Scientist: The target is a glutaredoxin family protein: MKERMETTKVPGENKKHRVLMYAISTCPWCKKAKKFLIDNNIEYEYIDIDLCDEEDQQKIRKDILMRGRQLIYPMIIIDEKIYSNPHEDELMAALES

The starting antibody Fv is: VH: QVQLVQSGAEVKKPGASVKVSCKASGYTFTDYIMHWVRQAPGQGLEWIGYIIPVIGDTYYNQKFKNRVTMTRDTSTSTAYMELSRLRSEDTAVYYCARLYFDEDDESVSFDIWGQGTTLTVSS VL: DIQMTQSPSSLSASVGDRVTITCKASQSSSSIFDNGLNWYQQKPGKAPKLLIYADSTLQSGVPSRFSGSGSGTDFTLTISPVQAEDFATYYCQQEDDNVYTFGAGTKLELK

Co-folded model of the target and the binder:
């Protein structure tokens, strides 16, 4: 059971993949990514890192860095593969595969 | 009134470091990403990187990644940029600039700029 | 990464002229982060000033003699009619893939 951090769950008809986003609540790219997923009916969940306490922020940073990625937001994890601020075509390809 | 006020001019020798400050007023500092841009004499604008003030995370132009450090102090609404191992080609005016998001156009732009900080690196 | 080719590098004009400045991106931005193309004005010794954002939207307080157009890879800034205070350097700028790129600038000089 993964009980480390609470996520916000967003319903969507497309449930093909497990999608998690690390976001910043005031970040323009994060807002656009959330809208993109909603507009394409993708079920996903997210964490707004800036609204977490410092301990949870450090856990998220460590997770991203352990995956060999820079701290670029939004960070989108699809099934186990991580995408840092992806292009639309890259994101669609991942969601369709 | 929204403004960004930067620290004064600096003269440095090659190999030294410089730390430029940028104090924000008239808006919520932690709501906007802060960028740094430089301009060598007679040249165009060159993007250095940004800091996300609410969490302190940064992203740098690869050209500067090994020499630049951006920090902030949210209690004073101040962003900082430090450039190390200075060379003569680092002589430039350094600007901070606020990244503004327009929700209607879903676009970003640098709507407010600091007045610039002149750095001279001379042997 | 998008490379911005701005032309001409300089041009001369008289007050009252119509001038156009072009900016060409090496590729279209197709990401969810296509945030539009911006234009900035810079006078000697001063910070850049935002003129146009989202390709064609005038920033508050910018005179209507400035206009932006274009899409995809080809963008144009038009000044008509040119006024004495418009002699400056103009930069286009776009973001893609977390990289912010400026054109090399176009200097508008009094003829």
């Amino acid at each position: 059971m993964k009980e480390r951090m609470e996520t916000t769950k967003v319903p969507g008809e497309n449930k093909k993949h497990r999608v998690l986003m690390y976001a910043i609540s005031t970040c323009p790219w994060c807002k656009k990514a959330k809208k993109f997923l909603i507009d394409n009916n993708i079920e996903y969940e997210y964490i707004d890192i800036d609204l977490c306490d410092e301990e949870d922020q450090q856990k998220i940073r460590k997770d991203i860095l352990m995956r060999g990625r820079q701290l670029i937001y939004p960070m989108i994890i699809i099934d186990e593969k991580i995408y840092s601020n992806p292009h639309e075509d890259e994101l669609m390809a991942a969601l369709e595969s | 009134q929204v403004q960004l006020v930067q620290s004064g001019a600096e003269v440095k020798k090659p190999g030294a470091s410089v730390k430029v400050s940028c104090k924000a007023s008239g808006y919520t500092f932690t709501d906007y990403i802060m960028h740094w841009v430089r301009q060598a004499p007679g040249q165009g604008l060159e993007w250095i990187g940004y800091i996300i003030p609410v969490i302190g995370d940064t992203y740098y132009n690869q050209k500067f990644k090994n020499r630049v450090t951006m920090t902030r102090d949210t209690s004073t609404s101040t962003a900082y940029m430090e450039l190390s191992r200075l060379r003569s080609e680092d002589t430039a005016v350094y600007y901070c600039a606020r990244l503004y998001f327009d929700e209607d156009d879903e676009s970003v732009s640098f709507d407010i700029w600091g007045q610039g900080t002149t750095l001279t690196v001379s042997s | 990464d998008i490379q911005m080719t701005q032309s001409p590098s300089s041009l001369s004009a008289s007050v009252g002229d119509r001038v156009t400045i072009t900016c060409k991106a090496s590729q279209s931005s197709s990401s969810i982060f296509d945030n539009g193309l911006n234009w900035y004005q810079q006078k000697p010794g001063k910070a850049p000033k935002l003129l146009i954002y989202a390709d064609s939207t005038l920033q508050s307080g910018v005179p209507s003699r400035f206009s932006g157009s274009g899409s995809g890879t080809d963008f144009t800034l038009t000044i008509s009619p040119v006024q004495a205070e418009d002699f400056a350097t103009y930069y286009c700028q776009q973001e893609d893939d977390n990289v912010y790129t400026f054109g090399a600038g176009t200097k508008l000089e009094l003829k």

Where do they meet?

Colleague: Binder residues are labelled HC or LC, unlabelled ones are the target's, and numbering runs sequentially along each chain. Both chains gather around W29. CDR-H2 covers I24, D50, R61 and the loop containing Y73, CDR-H3 meets P28, K31, K32 and K35, and CDR-L1 reaches K32 and F36. All structures and binding changes here are predictions, not measurements.

Scientist: If the starting design acquires HC I55→S and LC D55→N, which way does binding move?

Colleague: Sharply downward, the prediction says. HC I55 lies against I24, D50 and Y73, while LC D55 has no lasting contact. The variant cannot be placed reliably. Lost hydrophobic packing is plausible, but this pair doesn't separate the mutations.

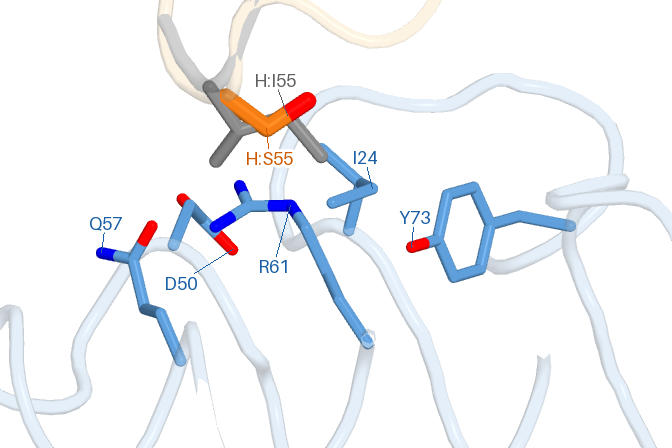
HC I55→S near I24, D50, R61 and Y73, with the old side chain gray, the new one orange and target residues blue. These views use one predicted model apiece and draw its polar contacts as dashes; the description keeps to bonds found in a majority of the models.

Scientist: With LC N98→S, would binding get stronger?

Colleague: No, it is predicted to weaken. The CDR-L3 asparagine grazes W29, I72 and N85. Serine hydrogen-bonds to N85, and LC S30 gains contact with H87, so the contacts don't explain the decline.

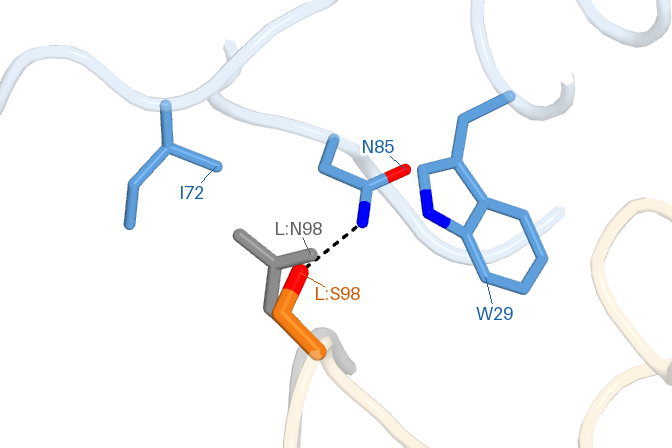
LC N98→S beside W29, I72 and N85.

Scientist: What does HC E106→N do to affinity?

Colleague: It lowers predicted affinity greatly. This CDR-H3 glutamate rests against K35, and its backbone hydrogen-bonds to K32. No dependable arrangement emerges for asparagine, but a shorter, neutral side chain may suit these lysines poorly.

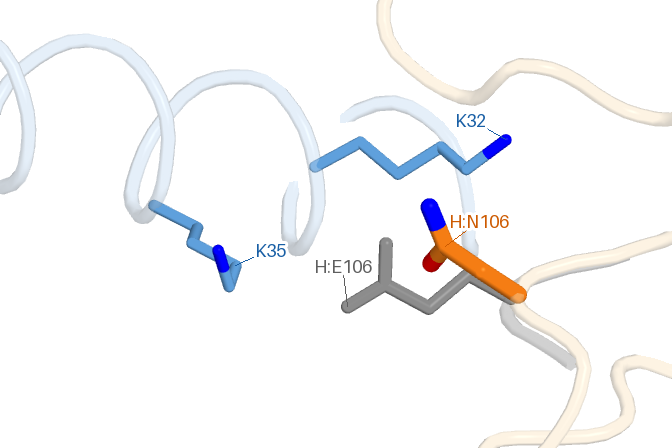
HC E106→N, overlaid on the earlier design's pose, with K32 and K35.

Scientist: If we swap in HC D57→Y and HC F101→Q, does the binder hold on differently?

Colleague: Yes, its modelled hold weakens. In CDR-H2, tyrosine keeps the packing against L71 and Y73 and bonds to L71's backbone, but gives up aspartate's salt bridge to R61 and hydrogen bond to Y73. In CDR-H3, glutamine keeps phenylalanine's contact with P28 but loses K31. Either mutation could be responsible.

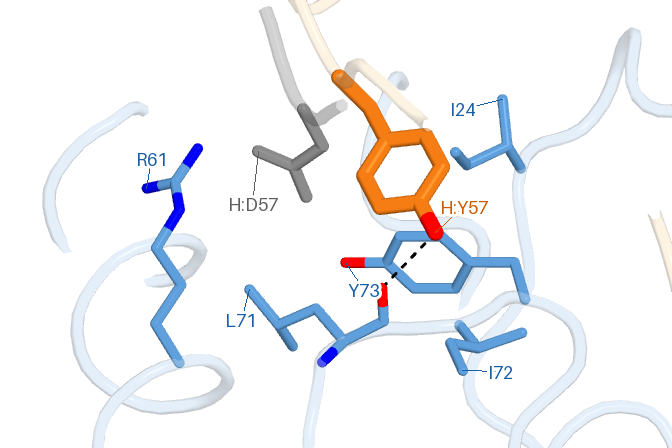
HC D57→Y among R61, L71, I72 and Y73.

Scientist: Does a design with HC D57→K and LC N35→S bind more tightly or more loosely?

Colleague: Far more loosely, as computed. Lysine puts a positive charge where aspartate pairs with R61, and serine replaces a CDR-L1 hydrogen-bond partner of K32. Repulsion is plausible, though with two mutations and no trustworthy structure the cause stays open.

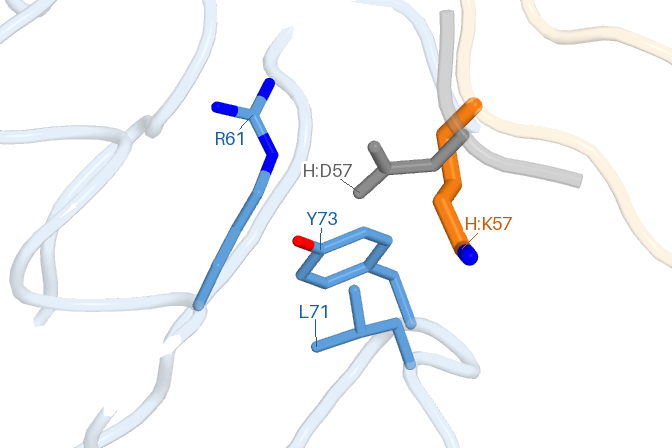
HC D57→K with R61, L71 and Y73.

Scientist: Does binding survive HC I33→V intact?

Colleague: No, predicted binding falls steeply. This CDR-H1 isoleucine sits against W29. Valine is one carbon smaller and may not reach the ring, though the variant's placement is too uncertain to confirm that.

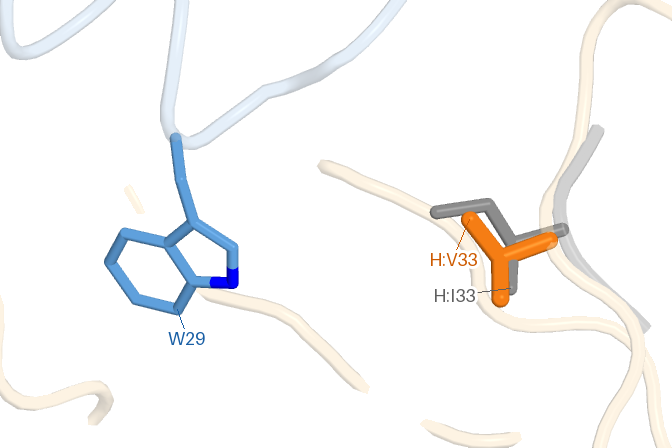
HC I33→V next to W29.

Scientist: Suppose the binder acquires HC F101→Y. Where does binding go?

Colleague: Upward, in the prediction. Tyrosine keeps the ring's contacts with P28 and K31 and adds K32. Its hydroxyl probably suits the lysine-rich surroundings while the ring preserves the packing. This replaces the start as the working design.

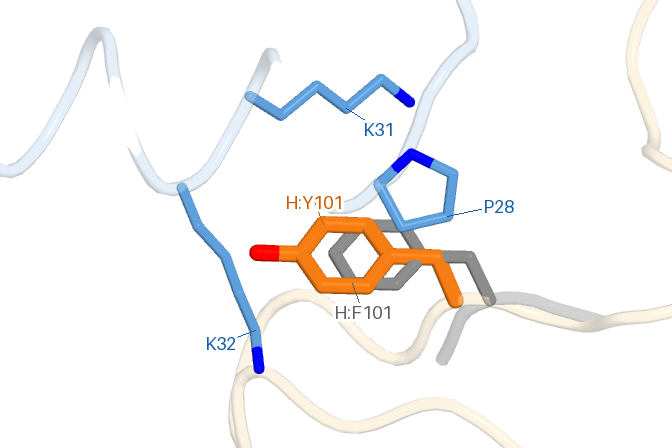
HC F101→Y with P28, K31 and K32.

Scientist: Would adding LC N35→D strengthen binding?

Colleague: No, it is expected to stay about the same. The hydrogen bond to K32 disappears, and aspartate finds no stable partner despite its complementary charge. That bond seems dispensable here. The working design keeps asparagine.

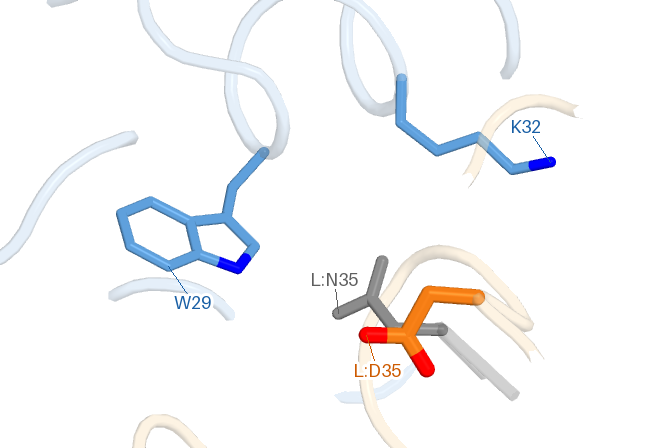
LC N35→D near W29 and K32.

Scientist: How does HC Y101→H affect affinity?

Colleague: It lowers computed affinity. Histidine retains P28 but loses K31 and K32, and the working design's salt bridge from HC E106 to K35 also goes. The smaller ring probably spans this patch less well.

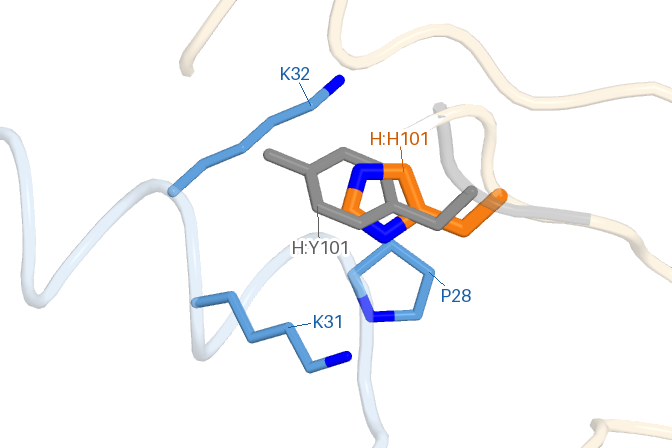
HC Y101→H beside P28, K31 and K32.

Scientist: With HC E106→P and LC S30→N swapped in, does the hold change?

Colleague: Yes, it is predicted to loosen. Proline keeps the backbone bond to K32 and packs there, but loses glutamate's packing and salt bridge with K35. In CDR-L1, asparagine only brushes H87, where serine sits snugly. Either loss could matter.

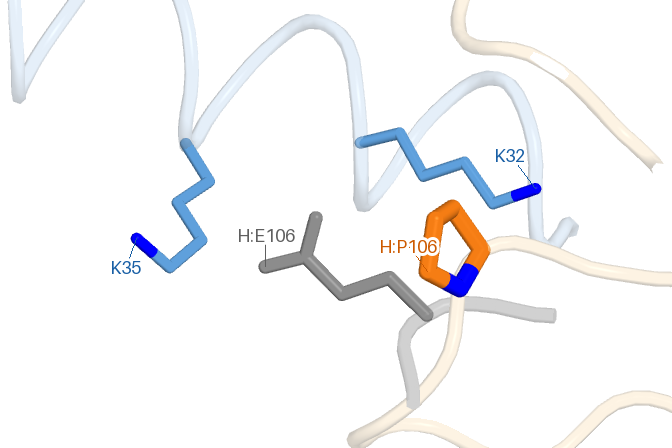
HC E106→P with K32 and K35.

Scientist: Is binding tighter or looser with HC I52→V and LC I32→M?

Colleague: Looser, as modelled. In CDR-H2, valine loses isoleucine's contact with Y73 and only skims I24. In CDR-L1, methionine meets A33 and P86 just as isoleucine does. That points toward the HC mutation without isolating it.

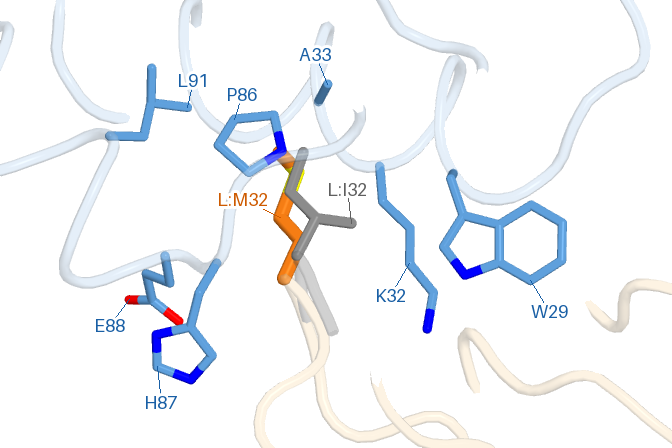
LC I32→M amid W29, A33, P86 and E88.

Scientist: Does binding withstand LC S31→K?

Colleague: Yes, predicted binding is about level. This CDR-L1 serine lightly touches P86, H87 and E88, and lysine merely grazes E88 without forming a salt bridge. The mutation isn't carried forward.

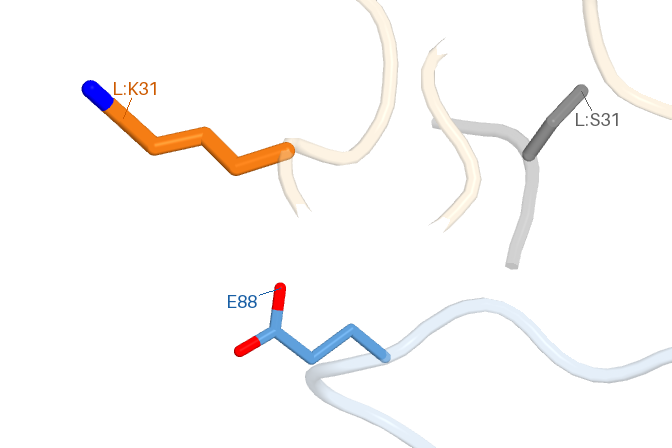
LC S31→K near E88, with the old binder overlaid on the new pose.

Scientist: If the working design acquires HC L99→G, which way does binding move?

Colleague: Far downward, by prediction. This CDR-H3 leucine presses against W29, whereas glycine has no side chain and may loosen the loop. The links from HC E106 to K35 and LC N35 to K32, a salt bridge and a hydrogen bond, also break. New LC contacts with H87 and E88 apparently don't compensate.

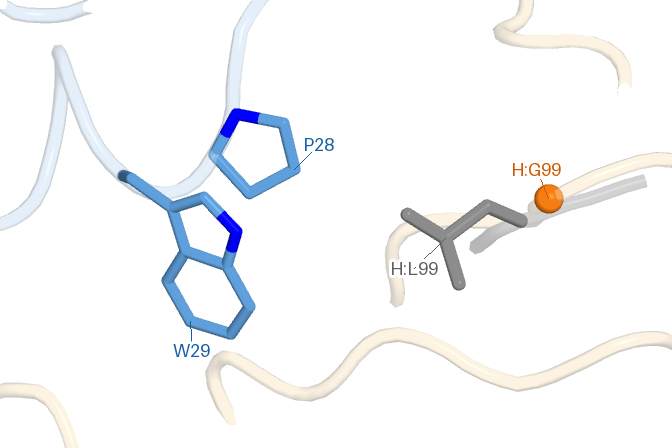
HC L99→G beside P28 and W29.

Scientist: If the binder carried LC I32→E, would it bind more strongly?

Colleague: No, computed binding stays about the same. The position trades A33 and P86 for E88, close to the like charge of D89. LC D96 gains a hydrogen bond to H87, while HC E103 loses its salt bridge to K31. These changes may cancel, and isoleucine stays.

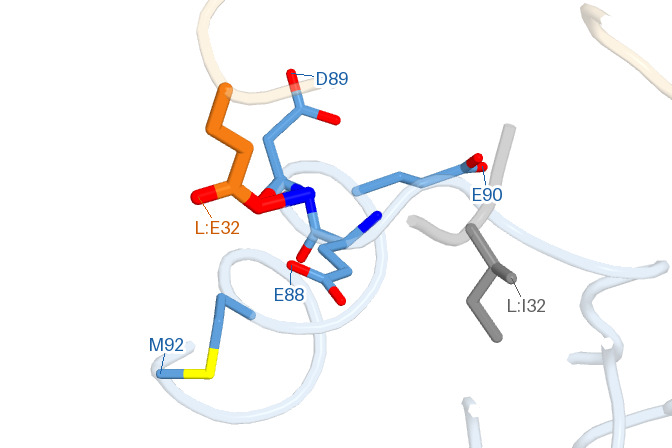
LC I32→E near E88 and D89, with the old binder overlaid on the new pose.

Scientist: What do HC I52→L and LC E95→D do to affinity?

Colleague: They raise predicted affinity, though the local contacts don't show why. Leucine touches Y73 more lightly than isoleucine, and either CDR-L3 acid only skims W29. Elsewhere, LC I32 gains a backbone hydrogen bond to E88 and LC F33 meets P86, while HC L99 loses W29. The binder may settle differently. Both mutations enter the working design, with neither credited alone.

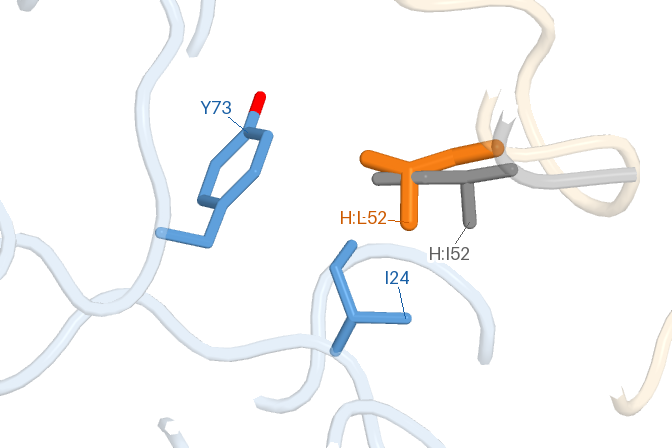
HC I52→L with I24 and Y73.

Scientist: If we swap in LC S31→N and LC D95→Q, is the hold any different?

Colleague: Not really, according to the prediction. Their faint contacts with E88 and W29, respectively, vanish. CDR-L1 also loses hydrogen bonds to K32 and E88, perhaps offset by LC D34 settling against W29. Neither mutation is kept.

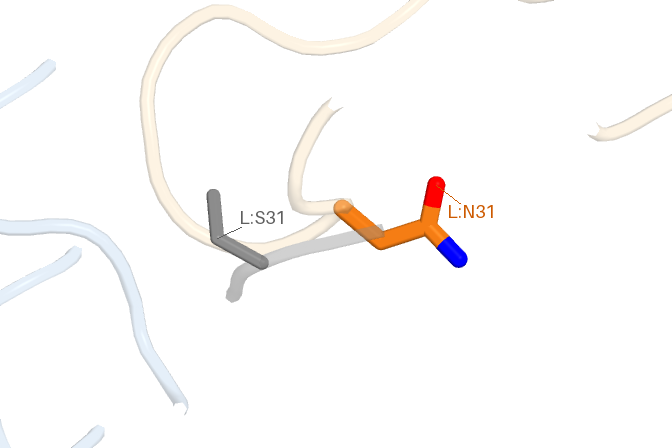
LC S31→N, with the old binder overlaid on the new pose and no target residue close enough to draw.

Scientist: Does HC I55→S alone bind more tightly or more loosely than the working design?

Colleague: Much more loosely, as predicted. Serine preserves the backbone hydrogen bond to R61 but loses the packing against I24, D50 and Y73. That suggests the hydrophobic bulk matters, and its loss could account for the earlier result with LC D55→N.

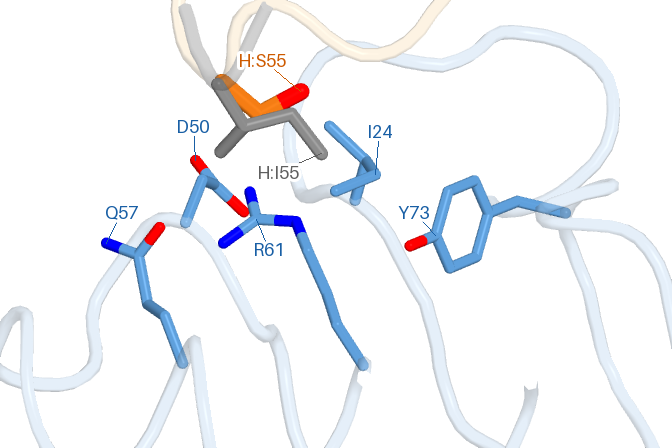
HC I55→S among I24, D50, R61 and Y73.

Scientist: Does binding survive LC N98→R?

Colleague: Yes, and it is predicted to improve. In the working design, asparagine hydrogen-bonds to N85. Arginine instead lies against W29 and I72 and bonds to the backbones of Y73 and S84. Its length probably lets it reach carbonyls that asparagine and serine cannot. CDR-L1 also gains hydrogen bonds to H87 and N85, though it loses one to E88 and LC D97 leaves H87. The mutation is kept.

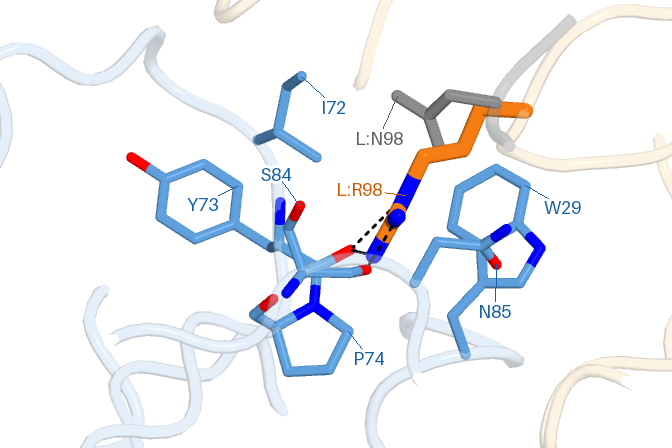
LC N98→R with W29, I72, Y73, S84 and N85.

Scientist: Which design is best overall?

Colleague: The one combining HC I52→L, HC F101→Y, LC E95→D and LC N98→R, predicted to bind far better than the start, with a confidently modelled interface: VH: QVQLVQSGAEVKKPGASVKVSCKASGYTFTDYIMHWVRQAPGQGLEWIGYILPVIGDTYYNQKFKNRVTMTRDTSTSTAYMELSRLRSEDTAVYYCARLYYDEDDESVSFDIWGQGTTLTVSS VL: DIQMTQSPSSLSASVGDRVTITCKASQSSSSIFDNGLNWYQQKPGKAPKLLIYADSTLQSGVPSRFSGSGSGTDFTLTISPVQAEDFATYYCQQDDDRVYTFGAGTKLELK

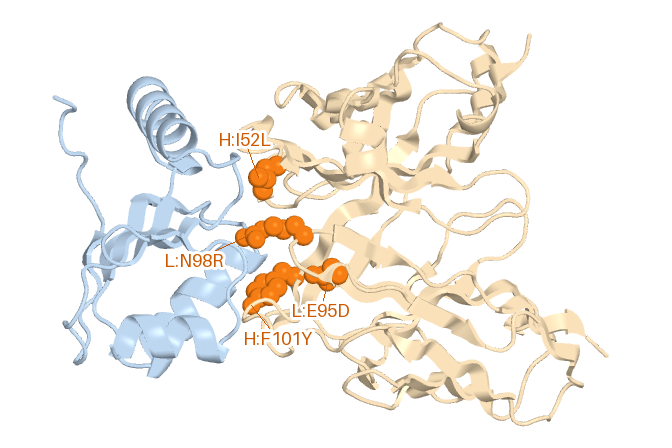
The final complex, with the target pale blue, the binder pale orange and side chains that differ from the start as orange spheres.

Scientist: So what does this target want from a binder?

Colleague: The predictions favor bulky hydrophobic side chains at HC I33 and HC L99 against W29, and at HC I55 against I24 and Y73. They favor a large aromatic with a polar tip, HC Y101, across P28, K31 and K32, and a long hydrogen-bond donor, LC R98, reaching the backbones of Y73 and S84.

Acids appear to suit HC E106 beside K35 and HC D57 beside R61, though the evidence for HC D57 comes only from paired mutations. HC L52 and LC D95 are likewise favored only as a pair. LC positions 31, 32 and 35 tolerate some substitutions without gain. The changes to avoid are shrinking the hydrophobic anchors, removing those two HC acids, and putting smaller polar residues at HC 101 or LC 98.